Biochemist: Let's start with the surface being covered. The target is protein archease from Perkinsus olseni, possibly just one domain of it, and the binder is a 79-residue minibinder built from helices. Both are numbered along the sequences here.
Target sequence: MSQEHFELPSDVNRERKWEYLDHPADVIIHAWGRDYKEALENSGEALTGYMTEITEVNPVLKEPFSLIPVAICITGWLHLIRNRYKFLEELLFLFYERDSFLTRCVRIERLDLKQGAIDAHVYGEHMDLSRHEQGTEIKAITLHGMEIDEGEDGGNRCDIHFLIDI
Starting binder sequence: MLSAEELIRLYDELAEYSEEVKAAAKEDPSLARYGDDLFYAVNRFGLGILDYLTDNPEVKEQGAREVEESAREIRRLIQ

In silico complex, binder last:
């Protein structure tokens, strides 16, 4: 008989690779990684880090996370923007629509950029106001100013910028 | 319908204006509702464009409707 053994990801406390940048009306999140997969993972953790102190979010629940695309943007650059937007919006959806689920980390297991498909797991817990500080509310992910500075595949770095509505 | 390039340029201009209104609303609370309404309508417009520029006919049709509906709301808000 097998029951899924659930352990903390070995890299849950990896070096944080995101920062928050000033914008006249809102906030820009800048996240990066060795490749697009890691940059996306870090951008998702940055959302949680803006809403609360992320080190106080315990990864005690593990949930599957999938984006199944129904369309492909004809313009390649916009396809990446749409894929990234849907990924981040779904993470916010977990918080607002799934009993205030706070994502401690997200780990992408499959990333198909041509189809825009993402299979991952999120690790976290539901917000508990006796333990989690209430930071700033994120009202939405926005498309304006959303960009990617992709290095070559196999290069050293991928950077993601996006604006959040606060 | 405008071309892809024209839609994207219009979205960029509307998004910039919407962000300026939101910034002004921080100092003038009477603009807060207008700023929020405009921001959401402009965001819908951008999302509609992304769907319109896809190769799936059903998503493209839905995107076209969203572009038209949000554009109408934006005009109503700006007058």
């Amino acid at each position: 008989m097998s029951q899924e053994h659930f352990e903390l990801p070995s890299d849950v406390n990896r070096e944080r690779k995101w920062e928050y940048l000033d914008h006249p009306a809102d906030v820009i999140i800048h996240a990066w990684g060795r490749d697009y997969k890691e940059a996306l993972e870090n951008s998702g953790e940055a959302l949680t880090g803006y809403m609360t102190e992320i080190t106080e979010v315990n990864p005690v629940l593990k949930e599957p996370f999938s984006l199944i695309p129904v369309a492909i943007c004809i313009t390649g650059w916009l396809h990446l923007i749409r894929n990234r937007y849907k990924f981040l919006e779904e993470l916010l959806f977990l918080f607002y629509e799934r009993d205030s689920f706070l994502t401690r980390c997200v780990r992408i297991e499959r990333l198909d950029l041509k189809q825009g498909a993402i299979d991952a797991h999120v690790y976290g817990e539901h917000m508990d106001l006796s333990r989690h500080e209430q930071g700033t509310e994120i009202k939405a992910i926005t498309l304006h100013g959303m960009e990617i500075d992709e290095g070559e595949d196999g290069g050293n770095r991928c950077d993601i910028h996006f604006l959040i509505d606060i | 319908m405008l071309s892809a390039e024209e839609l994207i340029r219009l979205y960029d201009e509307l998004a910039e204006y919407s962000e300026e209104v939101k910034a002004a609303a921080k100092e003038d609370p009477s603009l807060a509702r207008y700023g929020d309404d405009l921001f959401y309508a402009v965001n819908r417009f951008g999302l509609g464009i992304l769907d319109y520029l896809t190769d799936n006919p059903e998503v493209k049709e839905q995107g076209a409707r969203e572009v038209e509906e949000s554009a109408r709301e934006i005009r109503r808000l700006i007058q």
What does the binder sit on?

Structural biologist: A patch with two characters. One part is greasy: Leu78 and Arg82 on a target helix, with Leu143 beside them and the target loop Val70 to Ile74 at the edge. The other is polar: target His23, Asp26, His144 and Asp165, with Lys139 nearby. In the starting model, the binder's helix 1 lies over the polar part, and its helix 2 runs from there to the greasy part. The structures and the outcomes we'll discuss are all computed from models and interface scores; nothing has been measured in the lab.

Biochemist: Then each mutant is compared with the parent, and a substitution is kept only if it is predicted to improve binding. First, Leu50→Met, in helix 2. How does it stack up against the parent on predicted binding?

Structural biologist: Behind it, so the parent stays. In the parent, Leu50 packs against target Leu78, Arg82 and Leu143. With Met, the model doesn't settle on a reliable docked arrangement, so there are no new contacts to read. Met is also greasy, but longer and more flexible, and may fill this spot less neatly.

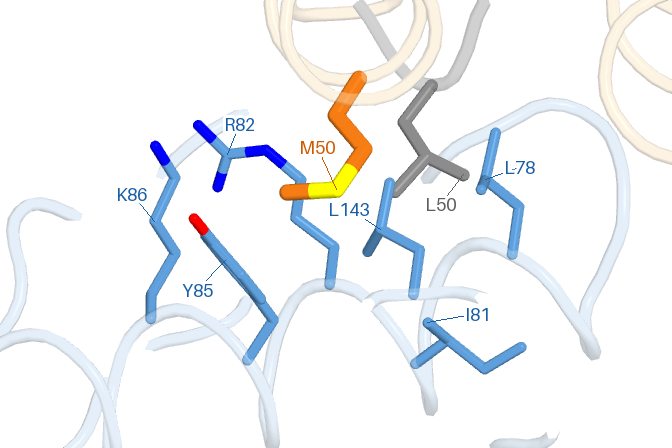
Close-up of Leu50→Met, with target Leu78, Ile81, Arg82, Tyr85, Lys86 and Leu143 in blue, the old side chain in gray and the new one in orange. Each close-up shows one of several predicted models, with close polar atoms joined by dashes; the description keeps to bonds found in a majority of the models.

Biochemist: Thr54→Ala, in the loop after helix 2. Will it let the binder engage the target more strongly?

Structural biologist: No, less strongly, by prediction. Thr54 only grazes target Ala71, Ile72, Cys73 and Arg82. Ala54 still grazes the loop, now including Val70, but no longer reaches Arg82. Losing a small polar side chain beside that arginine may contribute, though such light contacts don't really explain the result. The parent is unchanged.

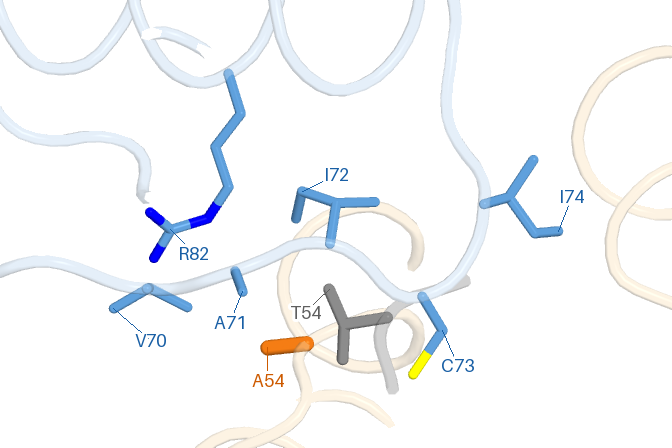
Close-up of Thr54→Ala, with target Val70, Ala71, Ile72, Cys73, Ile74 and Arg82.

Biochemist: Lys22→Phe, in helix 1. Tighter, looser, or the same?

Structural biologist: Much looser, as modelled. The parent's Lys22 forms salt bridges with target Asp26 and Asp165 and packs on target Ala25. Phe carries no charge to pair with those two acids, which probably accounts for much of the loss. No trustworthy pose emerges for the mutant, and it is dropped.

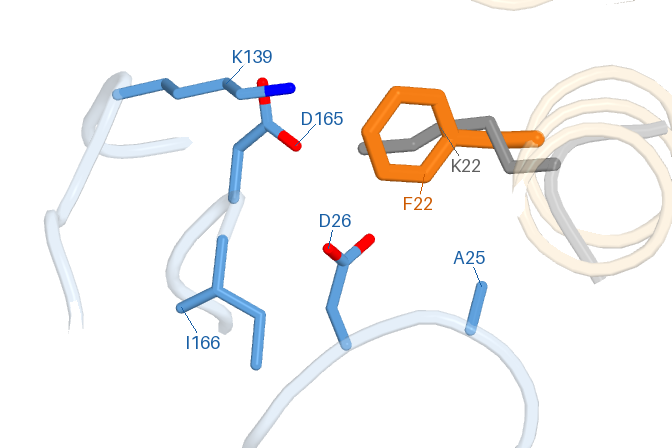
Close-up of Lys22→Phe, laid onto the parent's pose, with target Ala25, Asp26, Lys139, Asp165 and Ile166.

Biochemist: Asp55→Arg, in the same loop as Thr54. Is the binder improved by it?

Structural biologist: It appears not; predicted binding worsens. Asp55 makes only slight contact with target Ala71 in the parent, and the mutant's placement is too uncertain to interpret. The substitution swaps a negative charge for a longer, positive side chain, which may not suit this edge, but the contacts don't settle why. The parent stands.

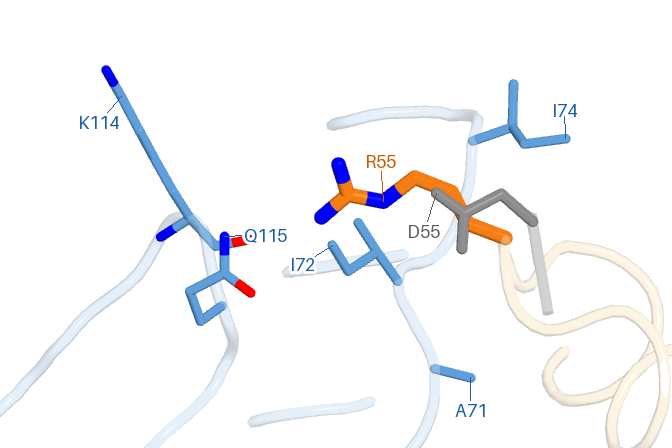
Close-up of Asp55→Arg, laid onto the parent's pose, with target Ala71, Ile72, Ile74, Lys114 and Gln115.

Biochemist: Tyr11→Asn, in helix 1. How does that mutant compare with the parent?

Structural biologist: Far behind it, in the predictions. Tyr11 hydrogen-bonds to the backbone of target His144. Asn is polar too, but smaller and without an aromatic ring, so it may not replace what Tyr offers. Again the model gives no dependable docking, and the parent carries on.

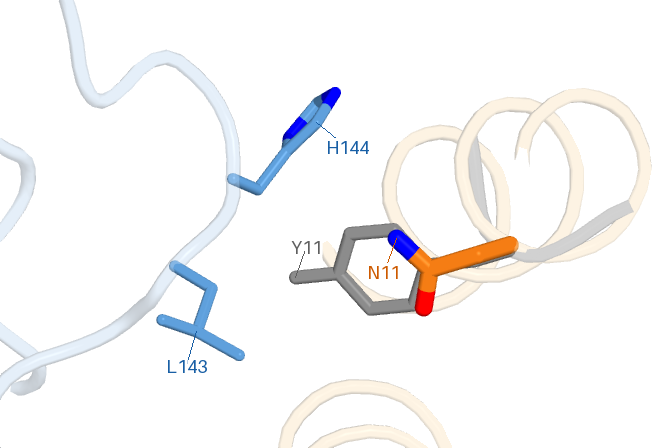
Close-up of Tyr11→Asn, laid onto the parent's pose, with target Leu143 and His144.

Biochemist: Leu47→Val, in helix 2. Does it let the binder engage the target more strongly?

Structural biologist: Yes, more strongly, by prediction, so this mutant becomes the parent. The direct contacts don't say why: Leu47 and Val47 both pack on target Tyr85 and Leu143. Elsewhere, Asp51 gains a salt bridge with target Lys86, while Glu19 stops packing on target His23 and Val59 on target Val70. The smaller side chain may simply fit better here.

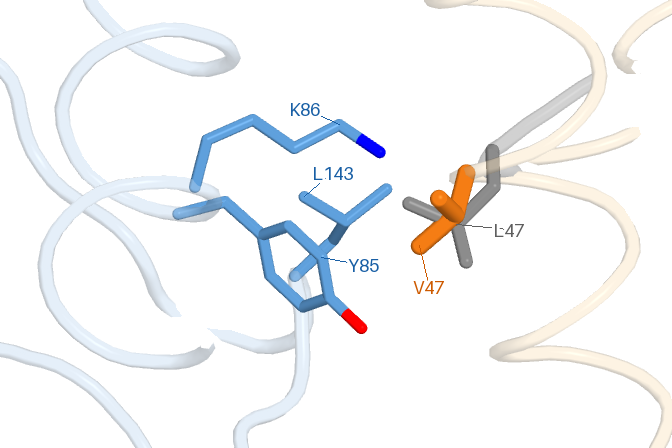
Close-up of Leu47→Val, with target Tyr85, Lys86 and Leu143.

Biochemist: With Val47 in place, Leu50→Lys. Tighter, looser, or the same?

Structural biologist: Much looser, the models suggest. Leu50 still sits against target Leu78, Arg82 and Leu143. Lys puts a positive charge among greasy side chains and near the positive Arg82, a plausible reason for the drop. No reliable pose is found, and the mutant is discarded.

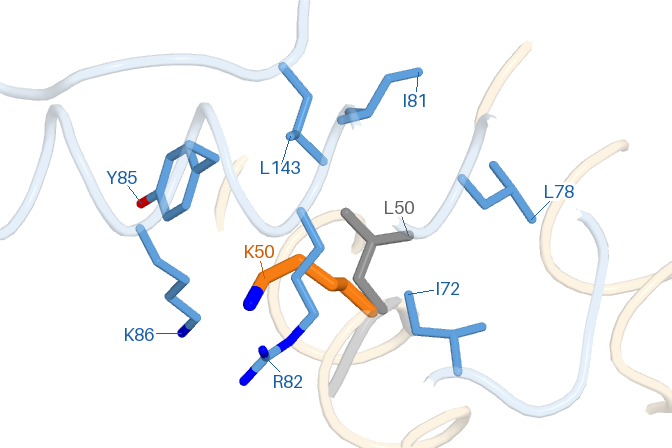
Close-up of Leu50→Lys, laid onto the parent's pose, with target Ile72, Leu78, Ile81, Arg82, Tyr85, Lys86 and Leu143.

Biochemist: Back to position 11, with Tyr11→Thr. Is the binder improved?

Structural biologist: It appears not; predicted binding worsens greatly. In this parent, Tyr11 packs on target Leu143. Thr keeps a hydroxyl but loses the ring, and the model can't place the mutant with confidence. Since Asn failed here as well, the broad aromatic side chain seems to matter, not polarity alone. The parent keeps Tyr.

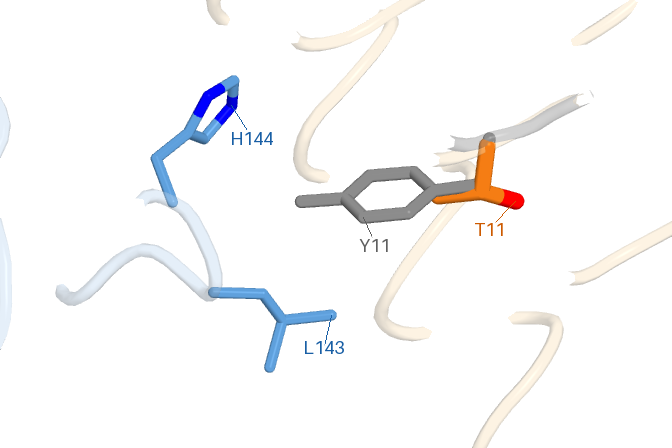
Close-up of Tyr11→Thr, laid onto the parent's pose, with target Leu143 and His144.

Biochemist: Leu50→Phe. How does it stack up?

Structural biologist: Far behind the parent, by prediction, even though this pose is readable. Phe50 keeps the packing on target Leu78, Arg82 and Leu143 and adds Ile81. Meanwhile, Lys22 stops packing on target Ala25 and Asp26, and Glu19 on target His144. The bulkier ring may be accommodated only at the expense of helix 1. The parent stays.

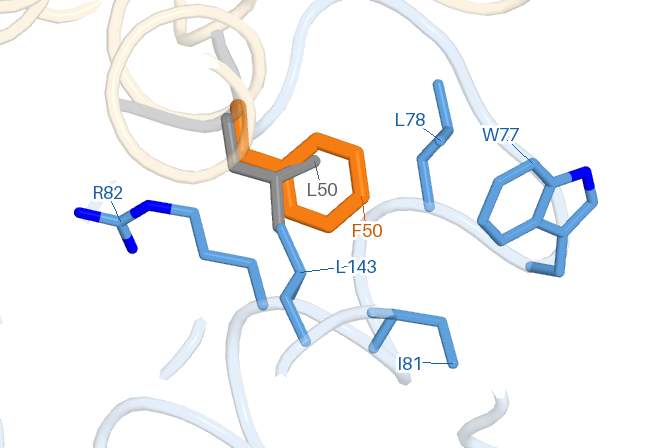
Close-up of Leu50→Phe, with target Trp77, Leu78, Ile81, Arg82 and Leu143.

Biochemist: Ala15→Leu, in helix 1. Does the binder engage the target more strongly?

Structural biologist: No, less strongly, as computed. Ala15 just grazes target His144, and Leu15 packs on it properly. But Lys22 no longer packs on target Asp26, Ala23 leaves target Pro24, and Lys26 loses its hydrogen bond to the backbone of target His23. The extra bulk may disturb its neighbours in the interface, so Ala15 is retained.

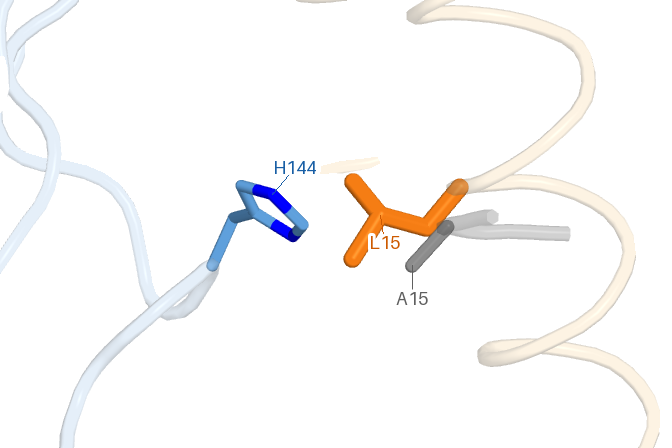
Close-up of Ala15→Leu, with target His144.

Biochemist: Ile8→Phe, near the start of helix 1. Tighter, looser, or the same?

Structural biologist: About the same, by prediction, so it isn't carried forward. Ile8 lightly touches target Leu78, and the larger Phe8 packs on it. Against that, Tyr11 stops packing on target Leu143. The gain and the loss may offset each other.

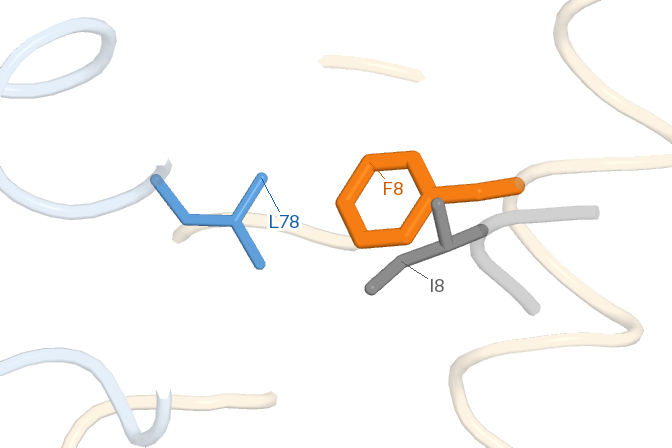
Close-up of Ile8→Phe, with target Leu78.

Biochemist: Asn43→Arg, in helix 2. Is the binder improved by it?

Structural biologist: It appears not; predicted binding falls sharply. Asn43 hydrogen-bonds to the backbone of target Ile141 and Leu143 and packs on target Thr142. Arg is much larger and charged, so it probably can't take the place of a compact, neutral side chain. The mutant has no trustworthy pose, and the parent remains.

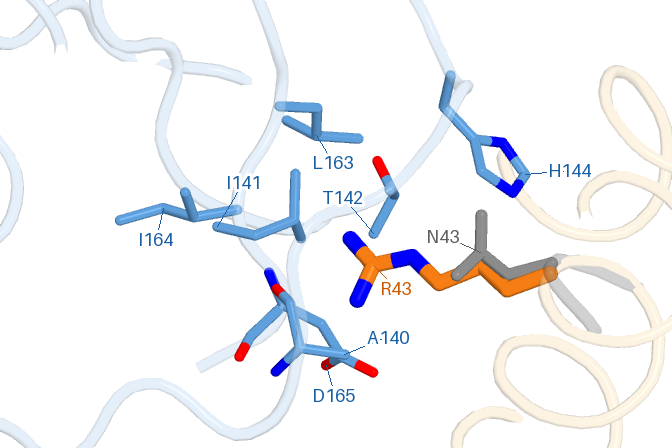
Close-up of Asn43→Arg, laid onto the parent's pose, with target Ala140, Ile141, Thr142, His144, Leu163, Ile164 and Asp165.

Biochemist: Glu19→Ser, in helix 1. How does it compare with the parent?

Structural biologist: Roughly level, the predictions say, so Glu19 stays. Glu19 hydrogen-bonds to target His144 and packs on it, whereas the shorter Ser19 only skims target His23, Ala25 and His144. That lost hydrogen bond seems to cost little. One possible offset is that Lys22 no longer sits close to the like-charged target Lys139.

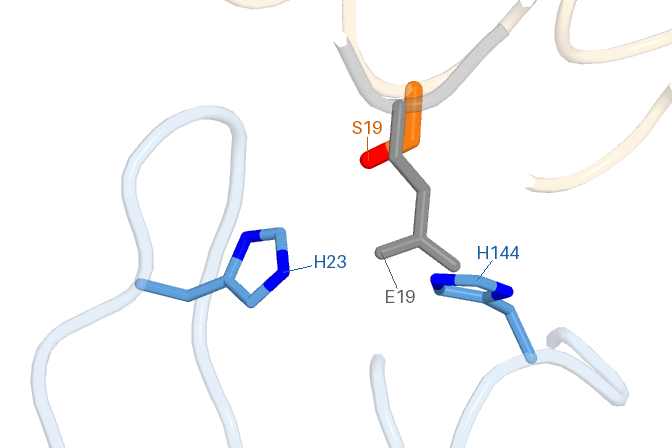
Close-up of Glu19→Ser, with target His23 and His144.

Biochemist: Ala25→Gly, also in helix 1. Will it strengthen the binder's hold?

Structural biologist: Yes, predicted binding is stronger, and this mutant becomes the parent, now with Val47 and Gly25. The contacts don't explain it. Neither Ala25 nor Gly25 steadily touches the target. Nearby, Ala23 begins packing on target Ala25, but Lys26 gives up hydrogen bonds to the backbone of target His23 and Pro24. Gly usually makes helices more flexible, so I wouldn't generalise from this one.

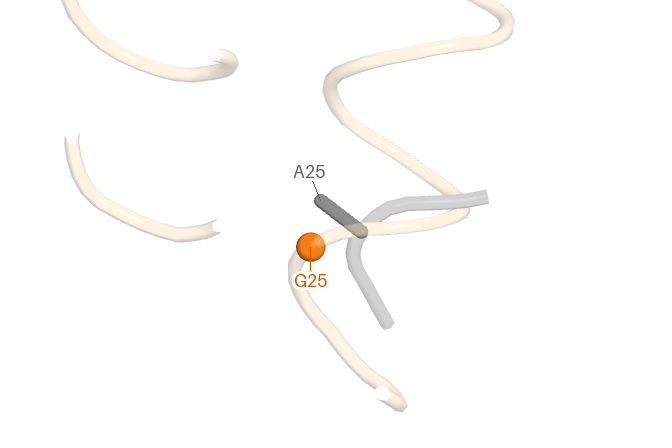
Close-up of Ala25→Gly, with no target residue close enough to be drawn.

Biochemist: Phe39→Tyr, in helix 2. Tighter, looser, or the same?

Structural biologist: Tighter, by prediction, and it becomes the parent. Phe39 packs on target Thr142, Leu163 and Asp165. Tyr39 keeps Thr142 and Asp165, gives up Leu163, and both packs on and hydrogen-bonds to target Asp26. The likely advantage is the added hydroxyl: the ring remains, with a polar group to meet an acid.

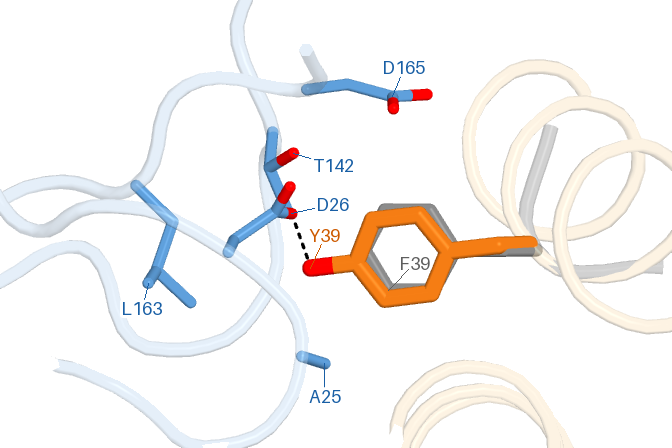
Close-up of Phe39→Tyr, with target Ala25, Asp26, Thr142, Leu163 and Asp165.

Biochemist: On that background, Glu19→Arg. Is the binder improved?

Structural biologist: It appears not; predicted binding worsens greatly. Glu19 hydrogen-bonds to target His23 and His144. Arg19 merely brushes those histidines, Ala25 and Gly145. Tyr11 also shifts, losing its packing on target Leu143. Reversing the charge and adding length probably doesn't suit this spot, and Glu19 is kept.

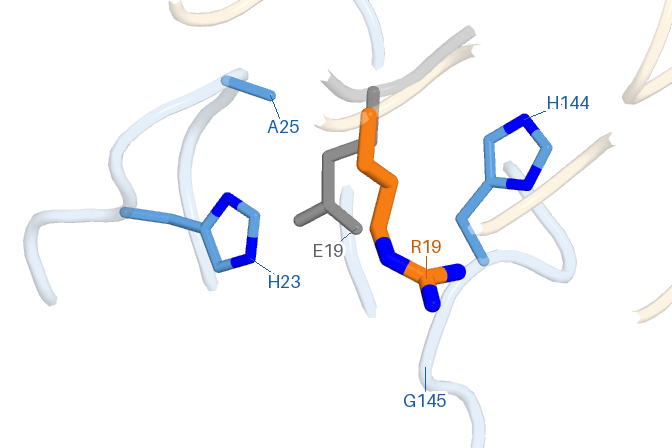
Close-up of Glu19→Arg, with target His23, Ala25, His144 and Gly145.

Biochemist: Asn43→Glu. How does it stack up?

Structural biologist: Far behind the parent, in the models. Asn43 hydrogen-bonds to target Tyr85 and to the backbone of Ile141 and Leu143. Glu43 keeps only the one to the backbone of Leu143, though it packs on that residue as well as on Thr142. Glu is longer and negatively charged, and Arg failed here too, so a small, neutral amide seems to fit best. The parent holds.

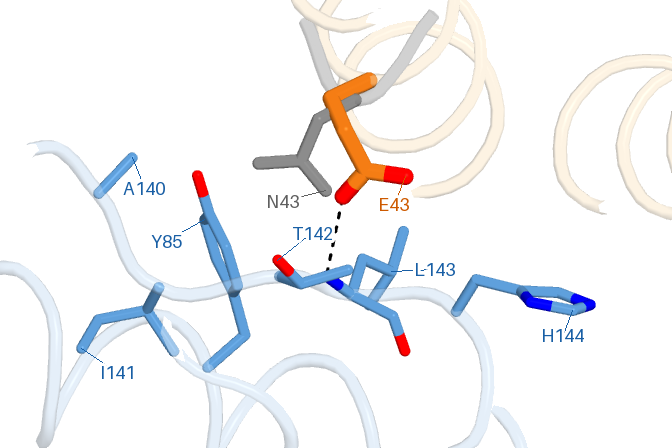
Close-up of Asn43→Glu, with target Tyr85, Ala140, Ile141, Thr142, Leu143 and His144.

Biochemist: And Glu19→Trp. Does it engage the target more strongly?

Structural biologist: No, less strongly, by prediction. Trp19 packs on target His23, His144, Gly145 and Leu163, but the hydrogen bonds to both histidines go. Lys22 also loses its salt bridge with target Asp26, and Tyr39 its packing there. More surface contact apparently doesn't make up for the lost polar pairing, so the parent is unchanged.

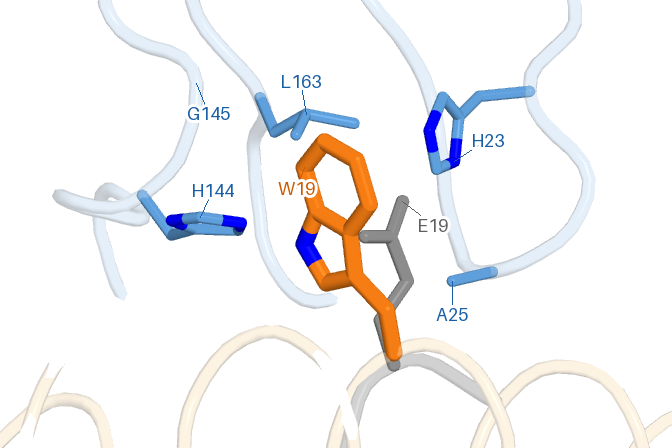
Close-up of Glu19→Trp, with target His23, Ala25, His144, Gly145 and Leu163.

Biochemist: So where does that leave us?

Structural biologist: The best design carries Leu47→Val/Ala25→Gly/Phe39→Tyr, and is predicted to bind far better than the start.
Final binder sequence: MLSAEELIRLYDELAEYSEEVKAAGKEDPSLARYGDDLYYAVNRFGVGILDYLTDNPEVKEQGAREVEESAREIRRLIQ

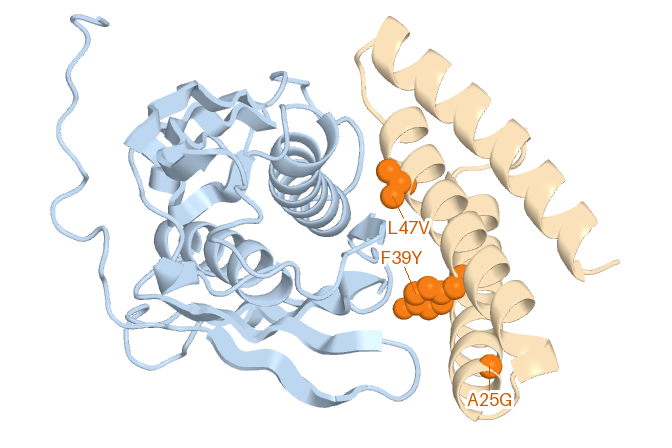
The whole final complex, with the target in pale blue, the binder in pale orange, and the side chains that differ from the start as orange spheres.

Biochemist: What does this target want from a binder, then?

Structural biologist: The predictions favor matching each part of the patch with its own chemistry. Against the target's acids, Asp26 and Asp165, they favor Lys at 22 and Tyr at 39, which keeps an aromatic ring and adds a hydroxyl. At 11, they favor Tyr; neither small polar replacement holds up.

In the greasy part, position 50 wants Leu specifically. Met, Phe and Lys all fall short, so being greasy isn't enough; size and shape seem to count. Val is preferred to Leu at 47, for reasons the contacts leave open. Between the two parts, position 43 wants Asn, which reaches the target's backbone; avoid long, charged side chains there.

Position 19 is more forgiving. Ser is predicted to match Glu, although that was seen before Gly25 and Tyr39 came in, while Arg and Trp are unfavorable. Keep 15 small. Position 8 accepts Ile or Phe about equally. In the loop, Thr54 and Asp55 are favored over the one alternative tried at each, and Gly25 helps without a clear reason.

Biochemist: And the general habit to take away?

Structural biologist: Look beyond the substituted residue. Phe50, Leu15 and Trp19 each add packing of their own, yet contacts elsewhere slip and predicted binding drops. Whether any of these designs truly binds is still unknown.